# An antibody Fv against a NifU N-terminal domain

The starting design was an antibody Fv that sat on a bacterial NIF system FeS cluster assembly NifU N-terminal domain-containing protein, mainly through its heavy-chain loops.

Target sequence: MINLKIIKLASSTGNVGLKNKFTHKSSIKNSLCGDFIKTEFVVKNSKIESMRYETESCILCEASASLFSKKVKNCKINDLIKDVLKFKKLKKNMNYQLPNKFKEFSKLVDKKNFNRFNCVILPMEAFLKAFKIN

Starting design: VH: QVQLVQSGAEVKKPGSSVKVSCKASGYTFKSSYLHWVRQAPGQGLEWMGIIAVVEGTPYYNQRFKGRVTITADESTSTAYMELSSLRSEDTAVYYCARQNSFVSPFAYWGQGTLVTVSS VL: DIVMTQTPLSLSVTPGQPASISCRSSQSLDDSDQKKFLHWYLQKPGQSPQLLIYKESNRYSGVPDRFSGSGSGTDFTLKISRVEAEDVGVYYCMQQSPVSYTFGQGTKLEIK

This is the structural model for those sequences.
């Protein structure tokens, strides 16, 4: 059951919409379910100033994109890469602790449902692609 | 191209139920939302509910609480709306519509299904 | 629920003349926490509804530029700069908020 916090996150539009203003961008599609996200990042002084996105995806991916776009503001790129890579390891070991930066994502993951994790990580994978990681 | 093809017209008696289908093609069914909207003869549009297909979780207009059931079958790319305890005022055209993201409008509509409830 | 009230409910227009349809919400759609949107649809005789304007002022693909939308807060307007015969039908505004969607009563547009 999707709770009210997930609905609130998915309906947030503060960072929705591409403006063709970016230092880094990416587009990624999950070939299994067809979820799709485009991202634009503005970086100044090795920190993310803003992230904007457009997505056609399930409600968990939309909620994740909304939350991630708020969490990346003012992050140092290298620190964010480390935290994202740690977050991705949860797919292989569900007992791995969420990075402190991403503790609010706990309601977006379900220990019993591996497929929800794939929805949740798509915005983070778009970040890694935009910064040419992996 | 996106297409939503609905089941054919139905004639029902008061107190019975109807189940209308909406078969989707031309897009990835489970990564979107489907709505049901009805229109009584000579009347305006009335939103009935939404289903988030990947979760299978419906949300209903409270006006229909307890009488409407919205479901989706990913294996056949088909959504369903079932309305129970039918009354004559439930005579309407029932539409399905696709919403491709939670913050976008409904741009793609089915052709509509006329349900007639007569005693 | 947010109630949407359209005026006029019926409109008869000479071809080539402008038309204006108003939609008013019972509460403001401006919300910094959860954005609510206003859209416009046209239902031509015998057809399913079609999207005209989304998120207050954006024309949907293929919609002629004689259609425009504006407004914020509680007051929204659809304008047709030069009405043509193909514009006949019923116009609906719709508010969109999280899992809550409400149509106006509709405005029937006819040609004189």
């Amino acid at each position: 059951m999707i709770n009210l916090k997930i609905i609130k996150l998915a309906s947030s539009t503060g960072n929705v919409g591409l403006k063709n203003k970016f230092t880094h961008k990416s587009s990624i599609k999950n070939s299994l379910c067809g979820d799709f996200i485009k991202t634009e990042f503005v970086v100044k002084n090795s920190k993310i100033e803003s992230m904007r996105y457009e997505t056609e995806s399930c409600i968990l991916c939309e909620a994740s994109a909304s939350l991630f776009s708020k969490k990346v503001k003012n992050c140092k790129i290298n620190d964010l890469i480390k935290d994202v890579l740690k977050f991705k390891k949860l797919k292989k070991n569900m007992n791995y602790q969420l990075p402190n930066k991403f503790k609010e994502f706990s309601k977006l993951v379900d220990k019993k449902n591996f497929n929800r994790f794939n929805c949740v990580i798509l915005p983070m994978e778009a970040f890694l692609k935009a910064f040419k990681i992996n | 191209q996106v297409q939503l093809v609905q089941s054919g017209a139905e004639v029902k008696k008061p107190g019975s139920s109807v189940k209308v289908s909406c078969k989707a093609s031309g897009y990835t069914f489970k990564s979107s939302y489907l709505h049901w909207v009805r229109q009584a003869p000579g009347q305006g549009l009335e939103w009935m509910g939404i289903i988030a297909v990947v979760e299978g979780t419906p949300y209903y207009n409270q006006r229909f609480k307890g009488r409407v059931t919205i479901t989706a079958d990913e294996s056949t790319s088909t959504a369903y709306m079932e309305l129970s305890s039918l009354r004559s005022e439930d005579t309407a055209v029932y539409y399905c519509a696709r919403q491709n993201s939670f913050v976008s409008p409904f741009a793609y509509w089915g052709q509509g299904t006329l349900v007639t409830v007569s005693s | 629920d947010i109630v949407m009230t359209q005026t006029p409910l019926s409109l008869s227009v000479t071809p080539g003349q402008p038309a204006s349809i108003s939609c008013r919400s019972s509460q403001s759609l401006d919300d910094s926490d959860q954005k609510k949107f206003l859209h416009w649809y046209l239902q031509k005789p015998g057809q399913s509804p079609q999207l005209l304007i989304y998120k207050e002022s954006n024309r949907y693909s293929g919609v002629p530029d004689r259609f425009s939308g504006s407004g914020s807060g509680t007051d929204f307007t659809l304008k047709i700069s030069r009405v043509e015969a193909e514009d006949v039908g019923v116009y609906y505004c719709m508010q969109q908020s999280p899992v809550s969607y409400t149509f106006g009563q509709g405005t029937k547009l006819e040609i004189k």

Residues are numbered sequentially along each chain, not by an antibody scheme. In CDR-H3, heavy-chain Phe102 lay against target Ile7, Ala10, Ser11 and Ile59. CDR-H1 reached target Cys33, Ser57 and Glu62, CDR-H2 met target Ile2 and Arg116, and the light chain touched target Lys8, Ser11 and Thr13.

All structures and binding effects described here were computed, not measured. Each mutant was made from the running best and compared with it.

## CDR-L1 and CDR-H1

Light-chain D33M was predicted to impair binding. Asp33, in CDR-L1, had only grazed target Lys8, and the mutant could not be placed reliably on the target. So faint a contact did not explain the loss.

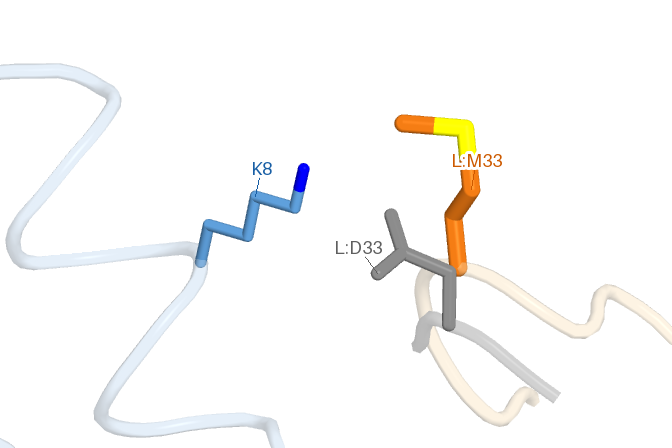
Light-chain D33M near target Lys8, with the old side chain gray, the new one orange and the target blue. In every panel, a dashed line is a polar contact in that particular model; only those that persist from model to model count as bonds in the text.

Heavy-chain S31I was predicted to be harmless. Ser31, in CDR-H1, had rested on target Ser57, and isoleucine also reached Gly34, Asp35 and Glu56, while heavy-chain Thr28 lost target Gly34. Touching more surface brought no net gain, so serine stayed.

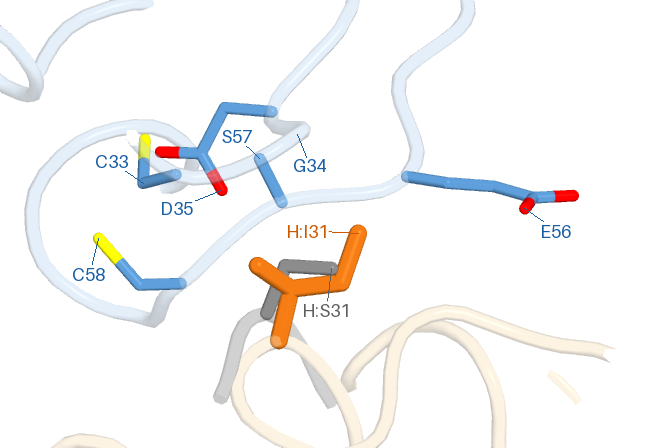
Heavy-chain S31I with target Gly34, Asp35, Glu56 and Ser57.

## CDR-H3

Heavy-chain V103T left predicted affinity about the same and was not kept. Valine had touched target Ser11 and Thr13, and the similarly shaped threonine retained only Thr13. Other shifts may have cancelled out: light-chain Asp33 gained a backbone hydrogen bond to target Thr13, while heavy-chain Phe102 lost target Ile59.

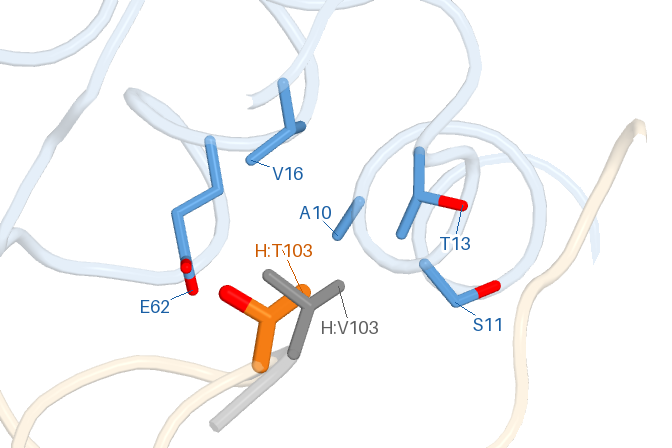
Heavy-chain V103T with target Ala10, Ser11 and Thr13.

The predicted effect of heavy-chain R98E was negative. Arg98 had formed a salt bridge with target Glu56, and the mutant had no dependable docking position. Reversing the charge plausibly set two carboxylates against each other.

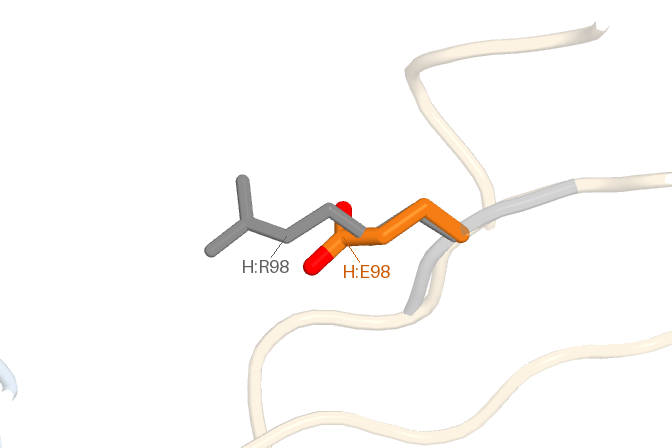
Heavy-chain R98E, with the old binder laid onto the new pose.

Heavy-chain F102N was predicted to be very harmful. The ring had nestled among target Ile7, Ala10, Ser11 and Ile59, while the residue's backbone hydrogen-bonded to target Glu62. The mutant's placement was uncertain, but a small polar amide probably could not cover this largely nonpolar patch. The starting design remained the running best.

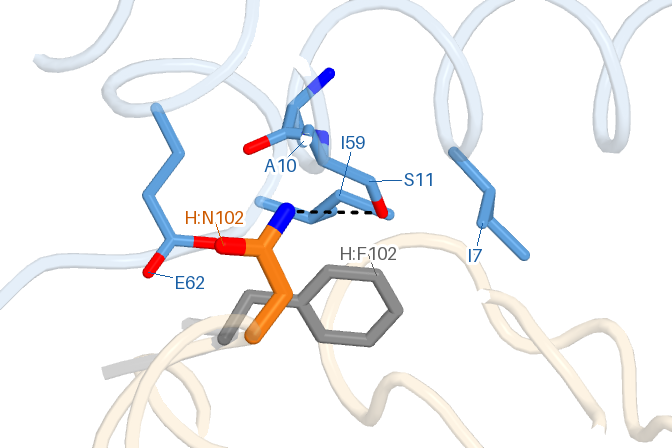
Heavy-chain F102N with target Ile7, Ala10, Ser11, Ile59 and Glu62.

## CDR-H2 and neighbouring CDR-H1

Heavy-chain A52F was predicted to improve binding greatly, and this mutant became the running best. Ala52, in CDR-H2, had made no consistent contact, whereas phenylalanine reached target Ile2 and Ile59. The ring probably filled hydrophobic space that a methyl group left empty. Nearby, heavy-chain Ser31 and Tyr33 gained hydrogen bonds to the backbones of target Cys33 and Ser57, respectively.

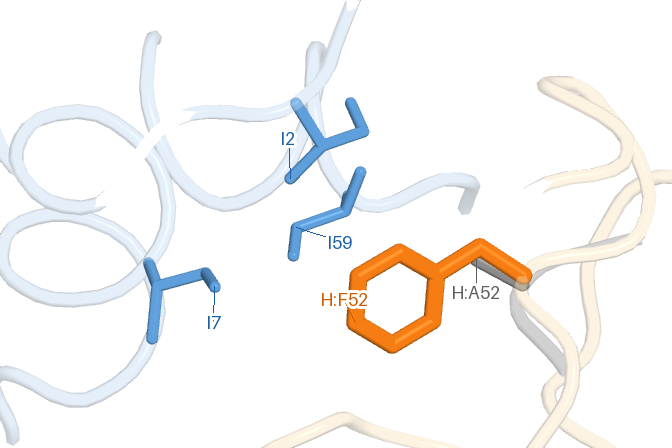
Heavy-chain A52F with target Ile2, Ile7 and Ile59.

With heavy-chain S31Y, predicted affinity was much lower. In the running best, Ser31 hydrogen-bonded to target Asp35 and the backbone of Cys33. Tyrosine instead leaned on target Cys33 and Cys58, and other contacts disappeared, including the bond from heavy-chain Tyr33 to target Ser57. Since isoleucine had been tolerated earlier, the long aromatic side chain was probably too bulky here.

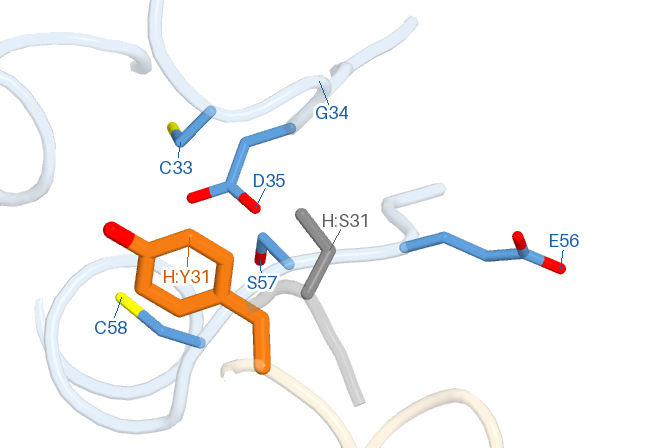
Heavy-chain S31Y with target Cys33, Asp35, Ser57 and Cys58.

Heavy-chain F52I was predicted to be harmful. Isoleucine kept target Ile59 but missed Ile2, and the CDR-H1 hydrogen bonds that had arrived with phenylalanine vanished. Together with the alanine result, this suggested that the position needed reach as well as hydrophobicity. Phe52 stayed.

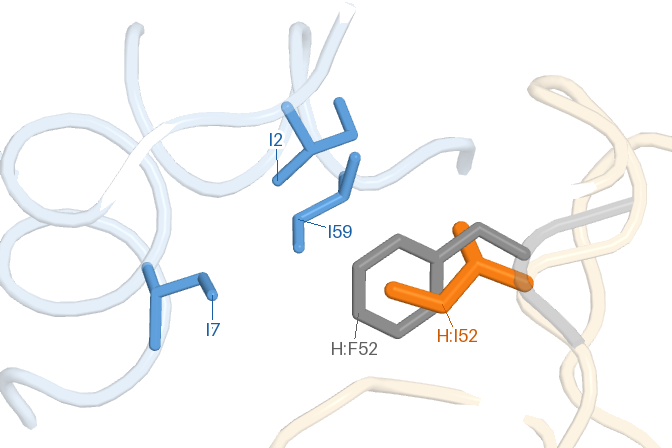
Heavy-chain F52I with target Ile2, Ile7 and Ile59.

## Around target Glu56 and Ser57

The predicted effect of heavy-chain N100S was neutral. Asn100, in CDR-H3, had both touched and hydrogen-bonded to target Glu56. Serine kept the contact without the bond, which therefore seemed to contribute little. Surface hydrogen bonds often merely replace bonds to water.

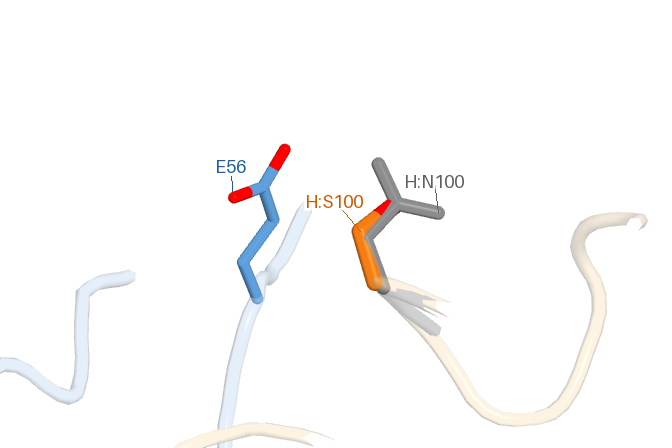
Heavy-chain N100S with target Glu56.

Heavy-chain S31T made little difference to predicted binding. Threonine gave up serine's hydrogen bonds to target Cys33 and Asp35 and settled against Gly34 and Ser57. Those bonds thus looked replaceable, supporting bulk as the trouble with tyrosine. Neither this mutation nor N100S was carried forward.

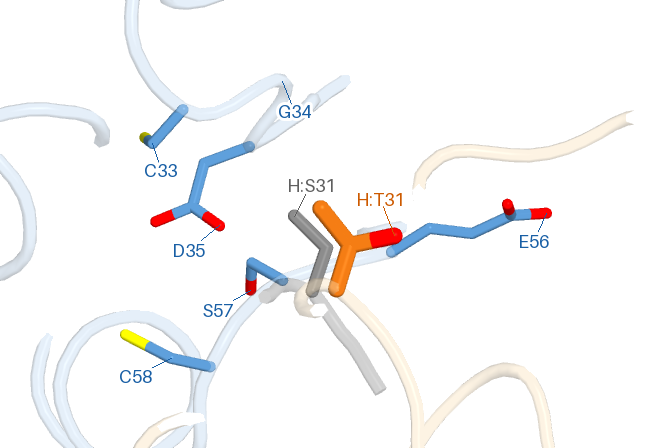
Heavy-chain S31T with target Cys33, Gly34, Asp35 and Ser57.

## The light-chain edge

Light-chain P98Y was predicted to be harmless, and the running best was unchanged. Pro98, in CDR-L3, had lain against target Ser11, whereas tyrosine found no lasting partner. Gains and losses elsewhere may have balanced: for example, the backbone of heavy-chain Val54 gained a hydrogen bond to target Arg116, while heavy-chain Tyr33 lost its bond to target Glu62.

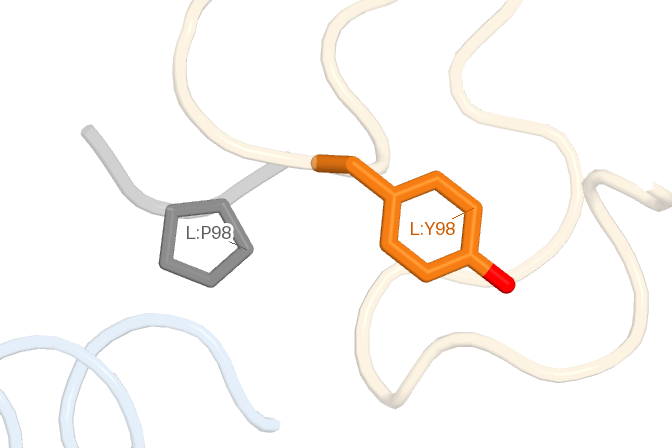
Light-chain P98Y, with the old binder laid onto the new pose.

Light-chain K35V was predicted to be helpful and joined heavy-chain A52F in the running best. Lys35, in CDR-L1, had only brushed target Thr13, while valine sat against it. A compact nonpolar side chain may have suited threonine's methyl group better than a flexible, charged one. The gain came despite the loss of a salt bridge that light-chain Asp33 had by then formed with target Lys8.

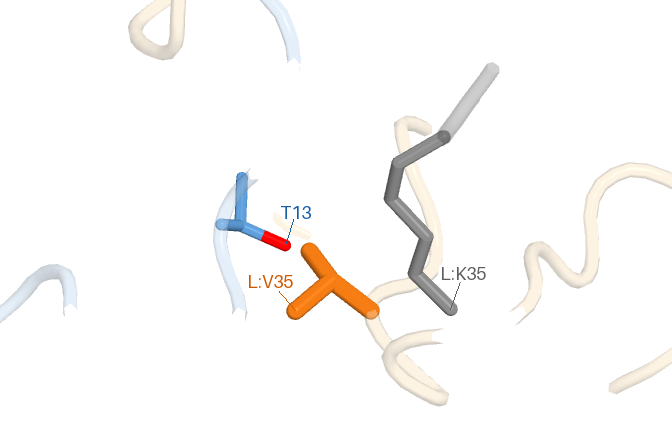
Light-chain K35V with target Thr13, the old binder laid onto the new pose.

## Heavy-chain loops facing target Glu56 and Arg116

Heavy-chain R98S left predicted affinity essentially unchanged and was not kept. Serine lost the salt bridge to target Glu56 and made no regular contact of its own. Among other shifts, heavy-chain Glu55 regained a salt bridge with target Arg116, perhaps compensating. The Arg98 bridge thus appeared dispensable, suggesting that R98E had suffered mainly from the added negative charge.

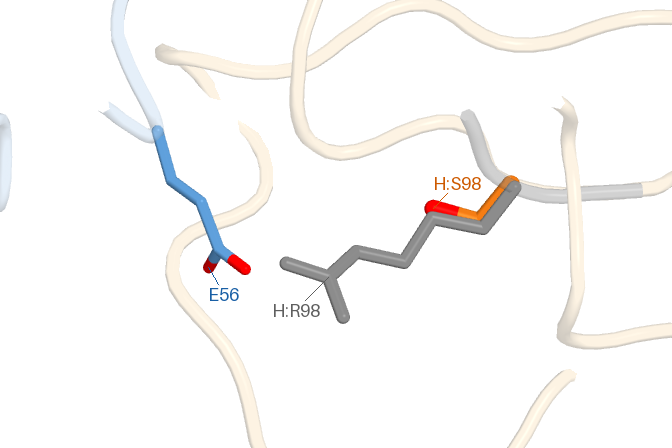
Heavy-chain R98S with target Glu56.

With heavy-chain E55D, predicted affinity was higher, and the mutation entered the running best. Glu55, in CDR-H2, had been lying against target Ile2 and Ile59. Aspartate still touched Ile2, but also hydrogen-bonded to its backbone and formed a salt bridge with target Arg116. Being one methylene shorter apparently placed the carboxylate better for these polar partners. Heavy-chain Ser31 also shifted, trading its earlier hydrogen bonds for a backbone bond with target Cys58.

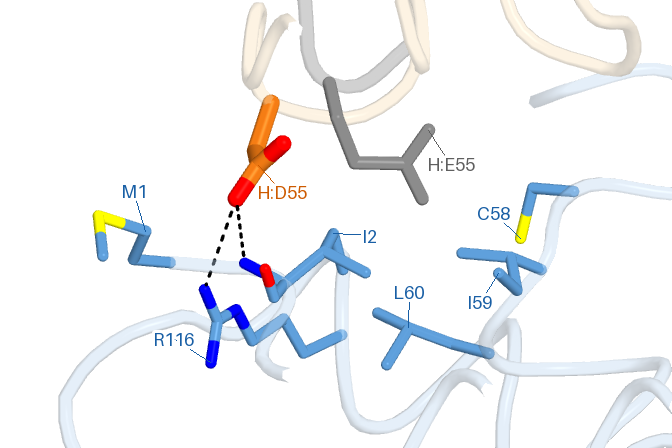
Heavy-chain E55D with target Ile2, Ile59 and Arg116.

Heavy-chain V54I was predicted to be neutral. Val54, in CDR-H2, had touched target Ile2 and Cys58, and isoleucine kept only Cys58. Heavy-chain Ser31 returned to hydrogen-bonding with target Cys33 and Asp35. The extra carbon offered no evident advantage, so valine stayed.

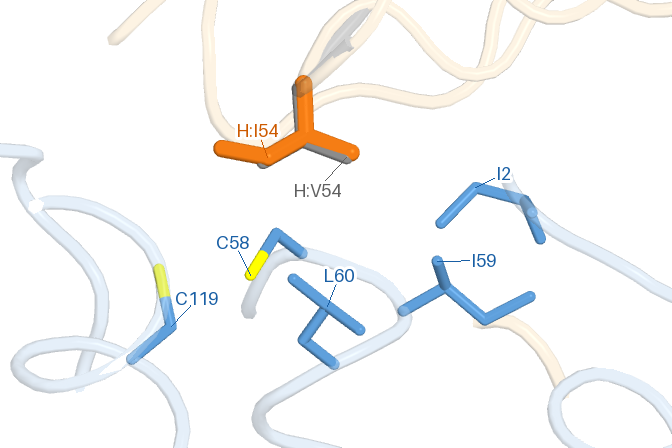
Heavy-chain V54I with target Ile2, Cys58 and Ile59.

Heavy-chain S101R was predicted neither to improve nor to impair binding, and was not kept. Ser101, in CDR-H3, had hydrogen-bonded to target Glu62. Arginine instead formed salt bridges with target Glu54 and Glu56, and heavy-chain Tyr33 also lost its bond to target Glu62. The new charge pairs may only have repaid those losses and the cost of shedding water.

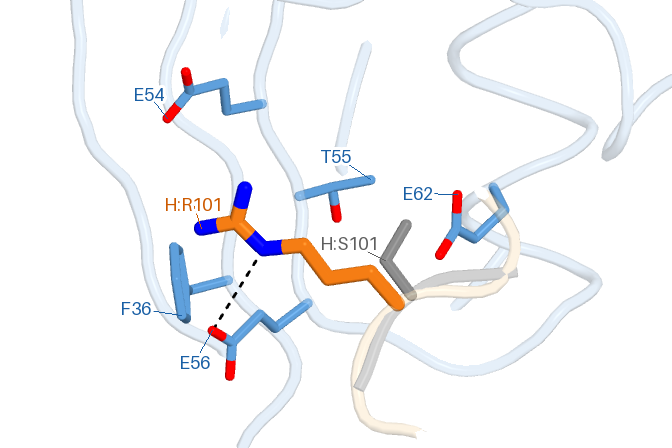
Heavy-chain S101R with target Glu54, Glu56 and Glu62.

## The whole interface

The best design overall combined heavy-chain A52F and E55D with light-chain K35V. Its predicted binding was far better than that of the starting design, and its interface was modelled with confidence.

Final design: VH: QVQLVQSGAEVKKPGSSVKVSCKASGYTFKSSYLHWVRQAPGQGLEWMGIIFVVDGTPYYNQRFKGRVTITADESTSTAYMELSSLRSEDTAVYYCARQNSFVSPFAYWGQGTLVTVSS VL: DIVMTQTPLSLSVTPGQPASISCRSSQSLDDSDQVKFLHWYLQKPGQSPQLLIYKESNRYSGVPDRFSGSGSGTDFTLKISRVEAEDVGVYYCMQQSPVSYTFGQGTKLEIK

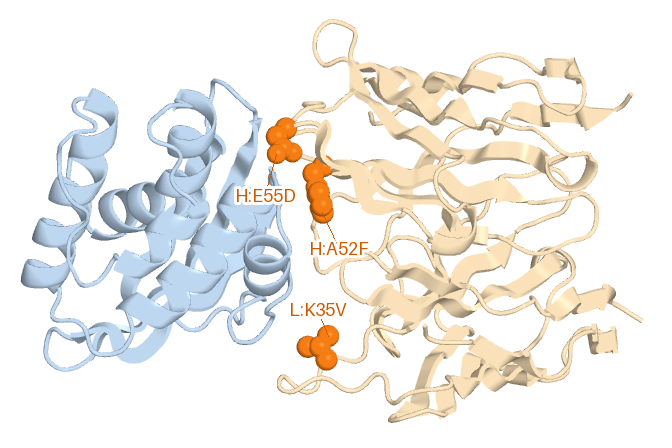
The final complex, with the target pale blue, the binder pale orange and side chains that differ from the start as orange spheres.

The predictions favored aromatic rings at heavy-chain positions 52 and 102, covering the hydrophobic surface around target Ile2, Ile7 and Ile59. Beside that core, they favored a short acid at heavy-chain 55, linking target Arg116 and the Ile2 backbone. Heavy-chain Tyr33 and Tyr59 added packing and hydrogen bonds, though neither was varied. On the light chain, aspartate was preferred to methionine at 33, and valine to lysine at 35. Valine's contact with target Thr13 was not evident in the final model, leaving its role uncertain.

The predictions argued against smaller side chains in place of either core phenylalanine, a bulky ring at heavy-chain 31, and a negative charge at heavy-chain 98. Around target Glu56, adding or removing a polar contact changed little, so the larger predicted effects lay in fitting the target's shape and covering its hydrophobic patch.